The problem at this site is to satisfy charged and greasy groups side by side: a helix carrying acidic residues runs next to a loop that presents leucine, proline and phenylalanine. The target is proteasome subunit beta from Enterobacterales, and the binder is a nanobody. All structures and effects here come from prediction, and real binding may differ.

Target sequence: MTTVAWDGKTLASDTQASTGDVVCSRNEQKIYTAPSSGWEVYGDKILAIGCSGDCGAEMELQDLMANGMTYATEFLPTFGFSAIAIIGAGRAYVISKKEGDTRANISLQVEPYAIGSGGLIARTAMRCGKDAREAVQVAIEMDCYSGGNVDSFTIDQPAFIIVRKD

Starting nanobody: QVQLAESGGGLVQPGGSLRLSCSASGGTDPLTAAGWYRQAPGKQRELVASIYISVGGYTNYADSVKGRFTISRDNVEKRVYLEMNNLKPEDTAVYYCNARFGNKAYWGQGTQVTVSS

In silico complex, binder last:
């Protein structure tokens, strides 16, 4: 169980791992950054991902992205999951697959979004003005399956310069 | 086109061992992931074990088989194995291989495993 939130600049997650109602770890890694060899989805370079769902799904997703993921890419028919894959500022893919399916749904997301057991809580918090880290903190306080610390990945891109004509 | 064939099933006494093999023919893409699934009569197909080659051979097992079953592979020969030890009557099922070569996954035809006195 997990909370992962994306506010357009920062991808954040909790760090709790649970089995049933028992906490197994408060230091579980849920955000992964691309290796130097790169990750690709639909030809876009992926900077980082955050995953929620069946244990092991994050490893399959990383493997497939390392080989270049497309709409025709087939998963093993094992895991159900959701993931947020960061393209750049204000742009991410939301990737989801049901257990038993071999294909994932991949859609472009240009607004703040969150996934996992605390996802609705985090989305609501961001709608009310919280950033992704704050939204995950709210979810940790309210969702019994989210906890531990807040990990994050923030886009370290130069600010986009907007030329304003007077 | 890749074709998969399972072998190594059969009848075994409780406490016994079997080694299932899944062999690929056709195609040129490397093996990237594989899994063993089983289906008992009247039940849904379930994951038994899986392996993801590109991420250091990460393995995953169903709780019911942890410590008893081992998945492995031979990338050169494009084979996937399931070593089954300390077999129990509840392990009785048809076992299926699903293996991914490149970005495409394929099913085998299944092999029967029966654990009975």

Numbering is sequential along each chain, without an antibody scheme. Each candidate is compared with the parent sequence, meaning the best design so far.

The first candidate changes R to H at position 100, in CDR3. The arginine forms salt bridges with target E60 and D63 and rests against L64. Predicted affinity turns out much lower, and no reliable binding arrangement emerges. Histidine is shorter and mostly neutral, so it probably cannot pair with both acids.

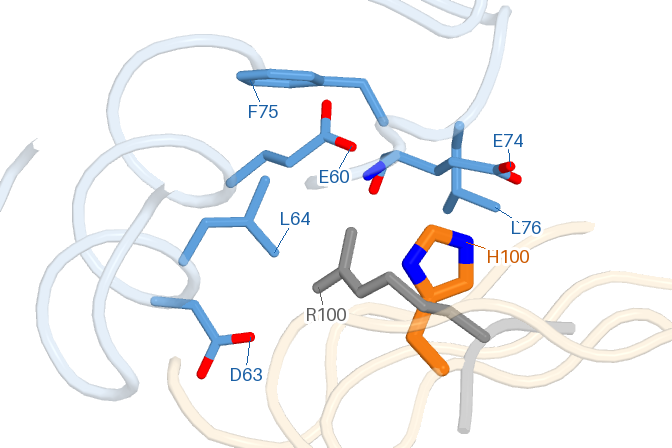
R to H at position 100 near target E60, D63 and L64, with the old side chain gray, the new one orange and target residues blue. Here and below, any dashes link polar atoms that lie close in one sampled model; the text counts only contacts that most of the models share.

Next is G to L at position 35, in CDR1, where the glycine only grazes target L76. The predicted effect on binding is strongly negative, and the nanobody cannot be placed with confidence. There may simply be no room for a side chain here.

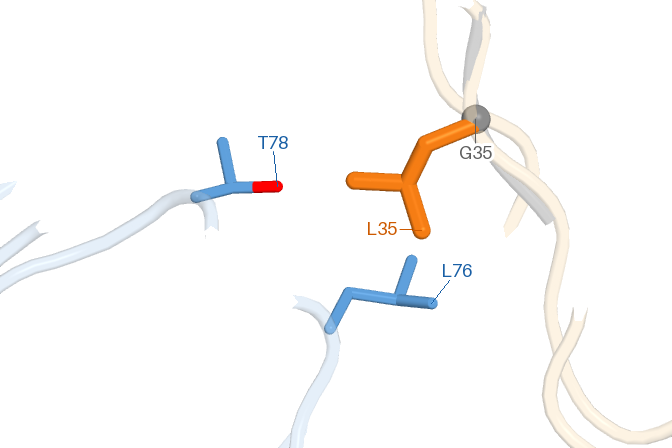
G to L at position 35, laid onto the parent's pose, with target L76 and T78.

Nearby, binder A33 lies against the same L76. Changing A to M at position 33 produces much looser binding in the model, with no dependable complex. A methyl group seems to fill the available space, which a long methionine would crowd.

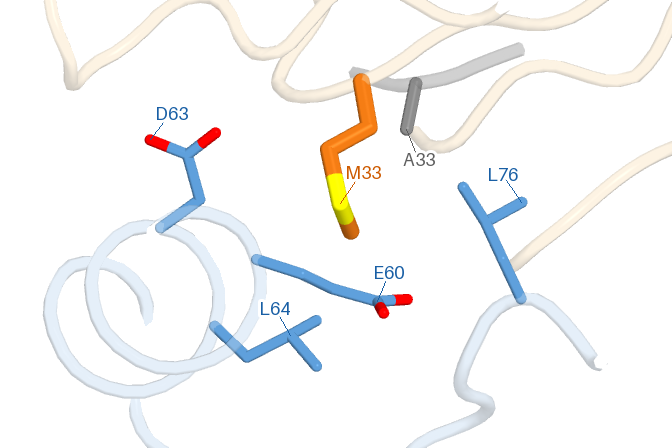
A to M at position 33, with target E60, D63, L64 and L76.

T to S at position 32 removes a methyl from a CDR1 residue that just brushes target D63. The variant is predicted to bind about as tightly as the parent sequence. Serine keeps the glancing contact, and binder V55 picks up one with target M59. The methyl apparently contributes little, and the mutation is not carried forward.

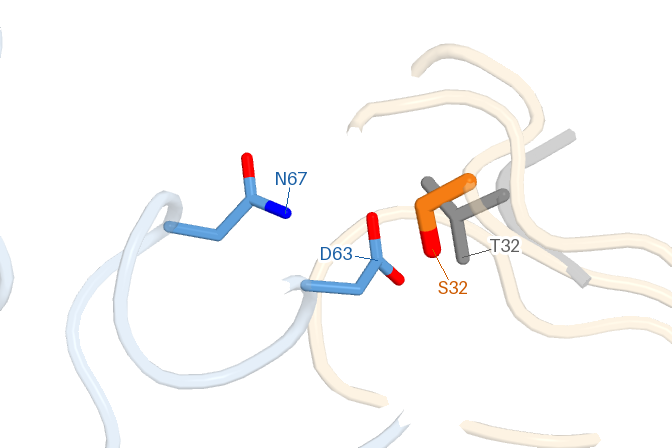
T to S at position 32, with target D63 and N67.

In CDR2, binder Y52 spans the helix and the loop, touching target E60, L76 and F79. Taken on its own, Y to V at position 52 appears to disfavor predicted binding, and the docking becomes uncertain. Valine is hydrophobic but probably too short to bridge those residues.

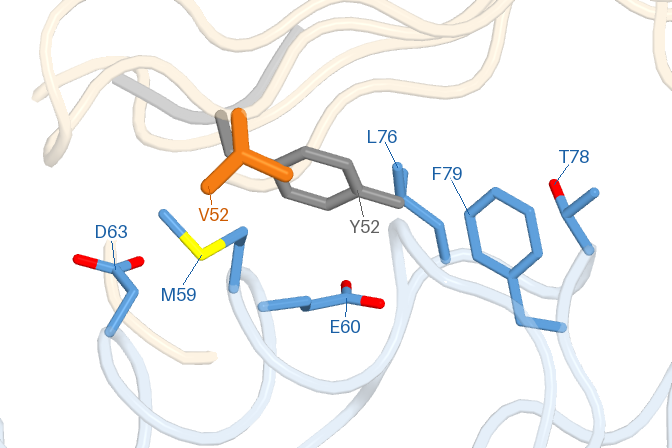
Y to V at position 52, with target E60, L76 and F79.

N to Y at position 98 replaces a CDR3 asparagine that sits against target P77. Computed affinity comes out lower, without a trustworthy geometry. Aromatic rings often stack well on proline, but binder Y37 and W107 already contact this one and may leave no space for another ring.

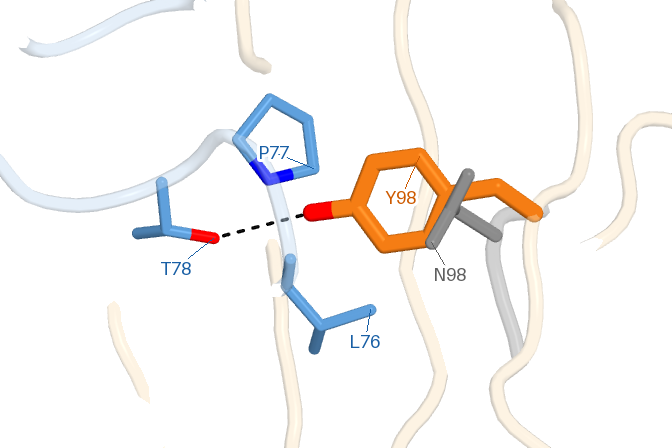
N to Y at position 98, with target L76, P77 and T78.

G to V at position 35 returns to the glycine at the fringe of target L76. The modelled effect is strongly negative, again with no settled placement. Valine and leucine both fare badly, which suggests a tight space or a backbone that needs glycine.

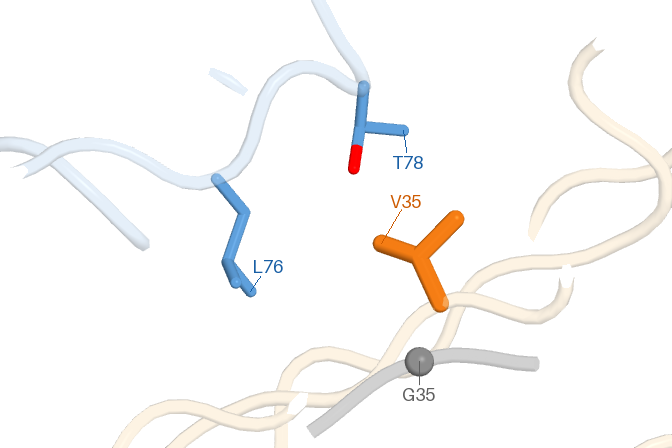
G to V at position 35, with target L76 and T78.

Binder N103, in CDR3, leans on target T73 and makes a main-chain hydrogen bond with the backbone of E74. Changing N to Y at position 103 gives looser predicted binding than the parent sequence, and the complex is poorly defined. A backbone bond needs no particular side chain, but the long phenol might push the two chains out of register.

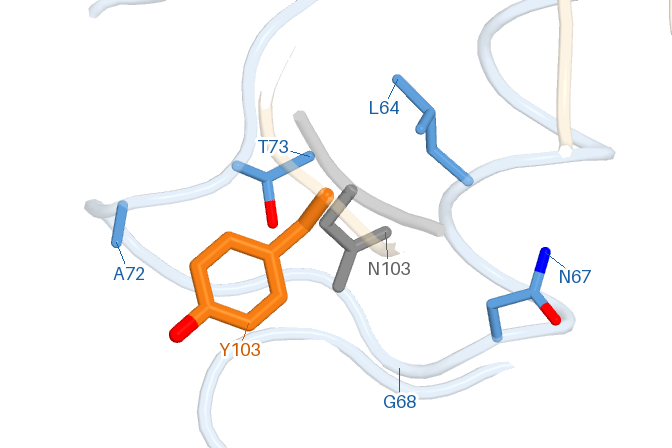
N to Y at position 103, with target L64, N67 and T73.

S to V at position 54 alters a CDR2 serine that touches target D63 and hydrogen bonds to it. This variant is expected to bind far less tightly, and no convincing orientation is found. Valine has no hydroxyl and would put a branched, nonpolar group beside the carboxylate, a likely source of the penalty.

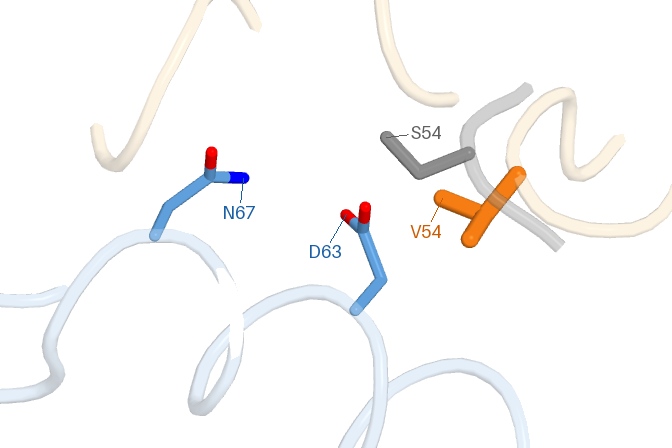
S to V at position 54, with target D63 and N67.

R to F at position 100 puts a phenyl ring in place of the arginine that engages target E60, D63 and L64. In the model this strongly disfavors binding and leaves the nanobody's position unresolved. Together with the histidine result, it suggests that a ring near L64 cannot substitute for a long, positively charged side chain.

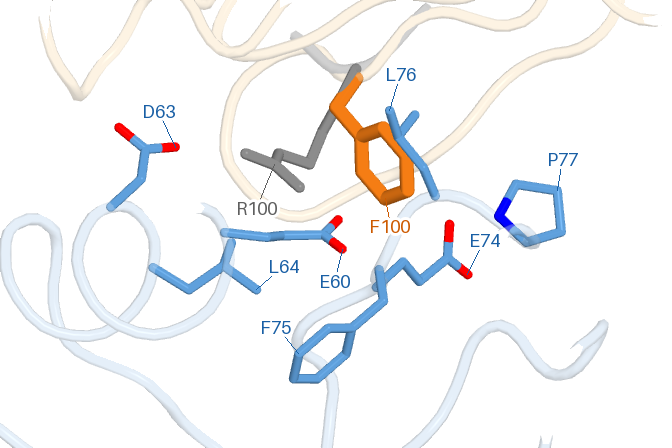
R to F at position 100, laid onto the parent's pose, with target E60, D63 and L64.

Binder Y58, in CDR2, covers G56 and M59 on the target helix. After Y to M at position 58, predicted affinity is lower and the binding mode is unclear. Glycine leaves a flat patch on a helix, which a ring probably covers better than a flexible chain does.

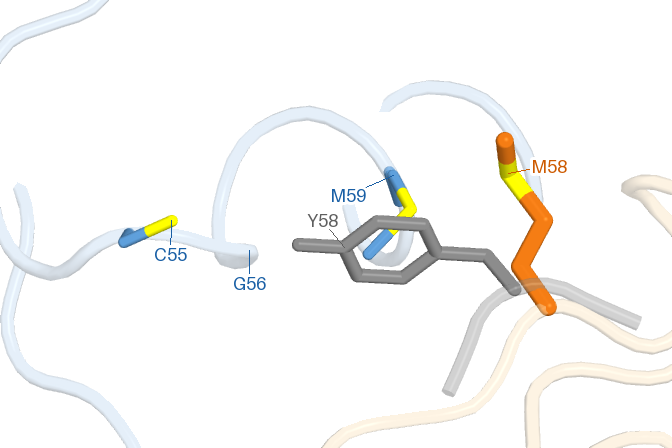
Y to M at position 58, with target C55, G56 and M59.

Y to K at position 52 brings a positive charge to where the tyrosine meets target E60, L76 and F79. The computed effect is strongly negative, with no credible docking. Lysine could in principle pair with E60, but it is likely a poor partner for the two hydrophobic residues.

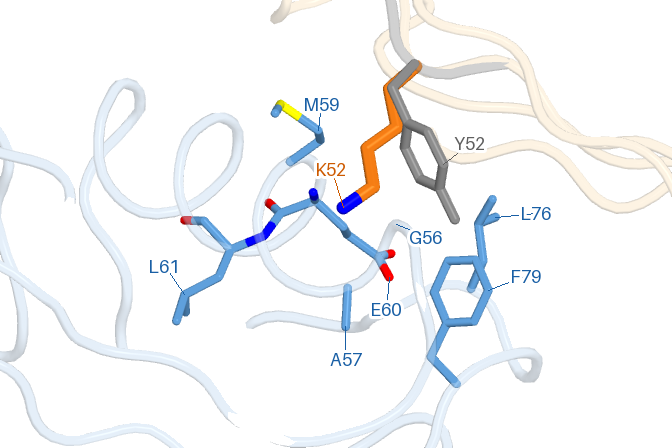
Y to K at position 52, laid onto the parent's pose, with target E60, L76 and F79.

Y to W at position 52 offers those same three target residues a larger aromatic. It produces much looser predicted binding, and again the complex is not reliably defined. With smaller, charged and bulkier replacements all scoring below tyrosine, the space seems closely matched to its size and shape.

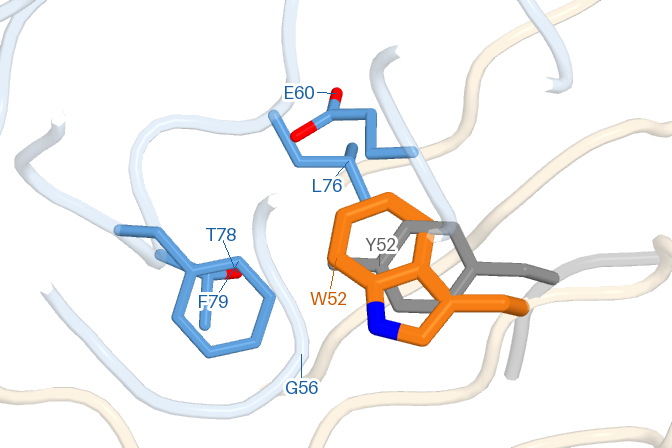
Y to W at position 52, with target E60, L76 and F79.

N to H at position 103 revisits the asparagine that contacts target T73 and the E74 backbone. The variant is predicted to bind more tightly than the parent sequence. Histidine keeps both interactions and adds a hydrogen bond to T73, while binder V55 gains contact with target M59. A compact polar ring plausibly finds a bonding partner where the longer tyrosine does not fit. This candidate becomes the parent sequence.

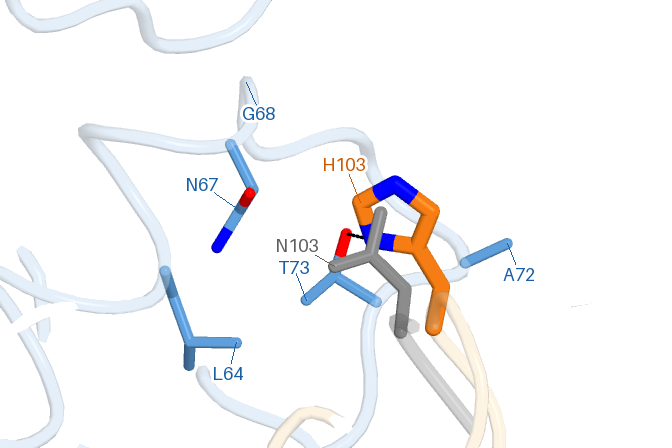
N to H at position 103, with target L64, N67 and T73.

On that background comes A to L at position 105, in CDR3, where alanine's contribution is a backbone hydrogen bond to target E74. The mutation appears to favor binding strongly in the prediction. Leucine preserves the bond and nestles against target E74 and T102, probably covering surface that alanine cannot reach. The rest of CDR3 also settles in: binder H103 now touches target L64 and M69, and R100 packs against E60. In CDR2, binder S54 loses a backbone hydrogen bond to target D63 and a hydrogen bond to N67, and V55 loses contact with Q62. The gains seem to outweigh these losses, and the mutation is kept.

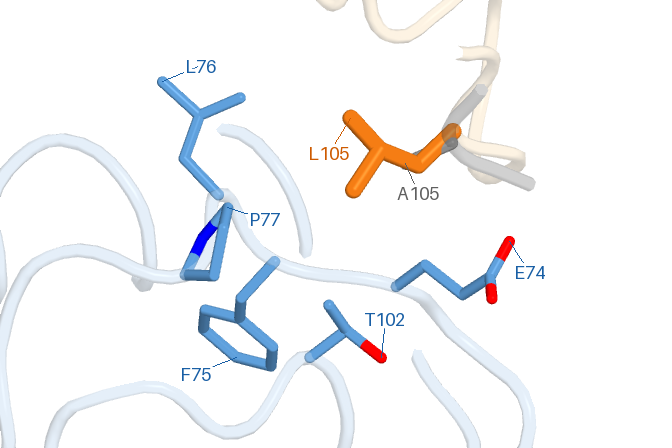
A to L at position 105, with target E74, F75 and T102.

The best design therefore combines N to H at position 103 with A to L at position 105. It is predicted to bind much better than the starting nanobody, although confidence in its interface is only moderate.

Final nanobody: QVQLAESGGGLVQPGGSLRLSCSASGGTDPLTAAGWYRQAPGKQRELVASIYISVGGYTNYADSVKGRFTISRDNVEKRVYLEMNNLKPEDTAVYYCNARFGHKLYWGQGTQVTVSS

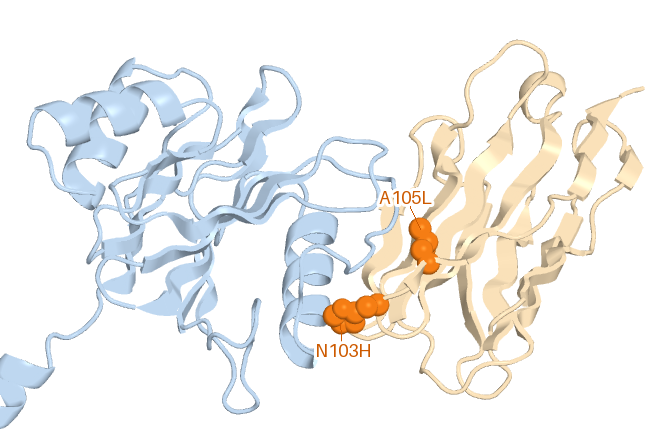
The final complex, with the target pale blue, the binder pale orange and the mutated side chains at positions 103 and 105 as orange spheres.

For this target, the predictions favor a binder that meets the acidic helix with arginine at position 100, paired with E60 and D63, and a small hydrogen-bonding serine at 54. They favor tyrosine at 52, bridging E60, L76 and F79, and at 58, over G56 and M59. Around target L76 and P77, binder G35, A33 and N98 are best left small. The unmutated framework residues Y37, L47 and W107 also contact this loop, though their importance is untested.

The room for predicted improvement lies where CDR3 hydrogen bonds to target E74: a compact polar ring at 103 beside T73, and a larger aliphatic side chain at 105 reaching T102, the latter tested only alongside H103. The things to avoid are removing the charge at 100 or the hydroxyl at 54, replacing either CDR2 tyrosine at 52 or 58, and adding bulk at 33, 35 or 98 or a tyrosine at 103.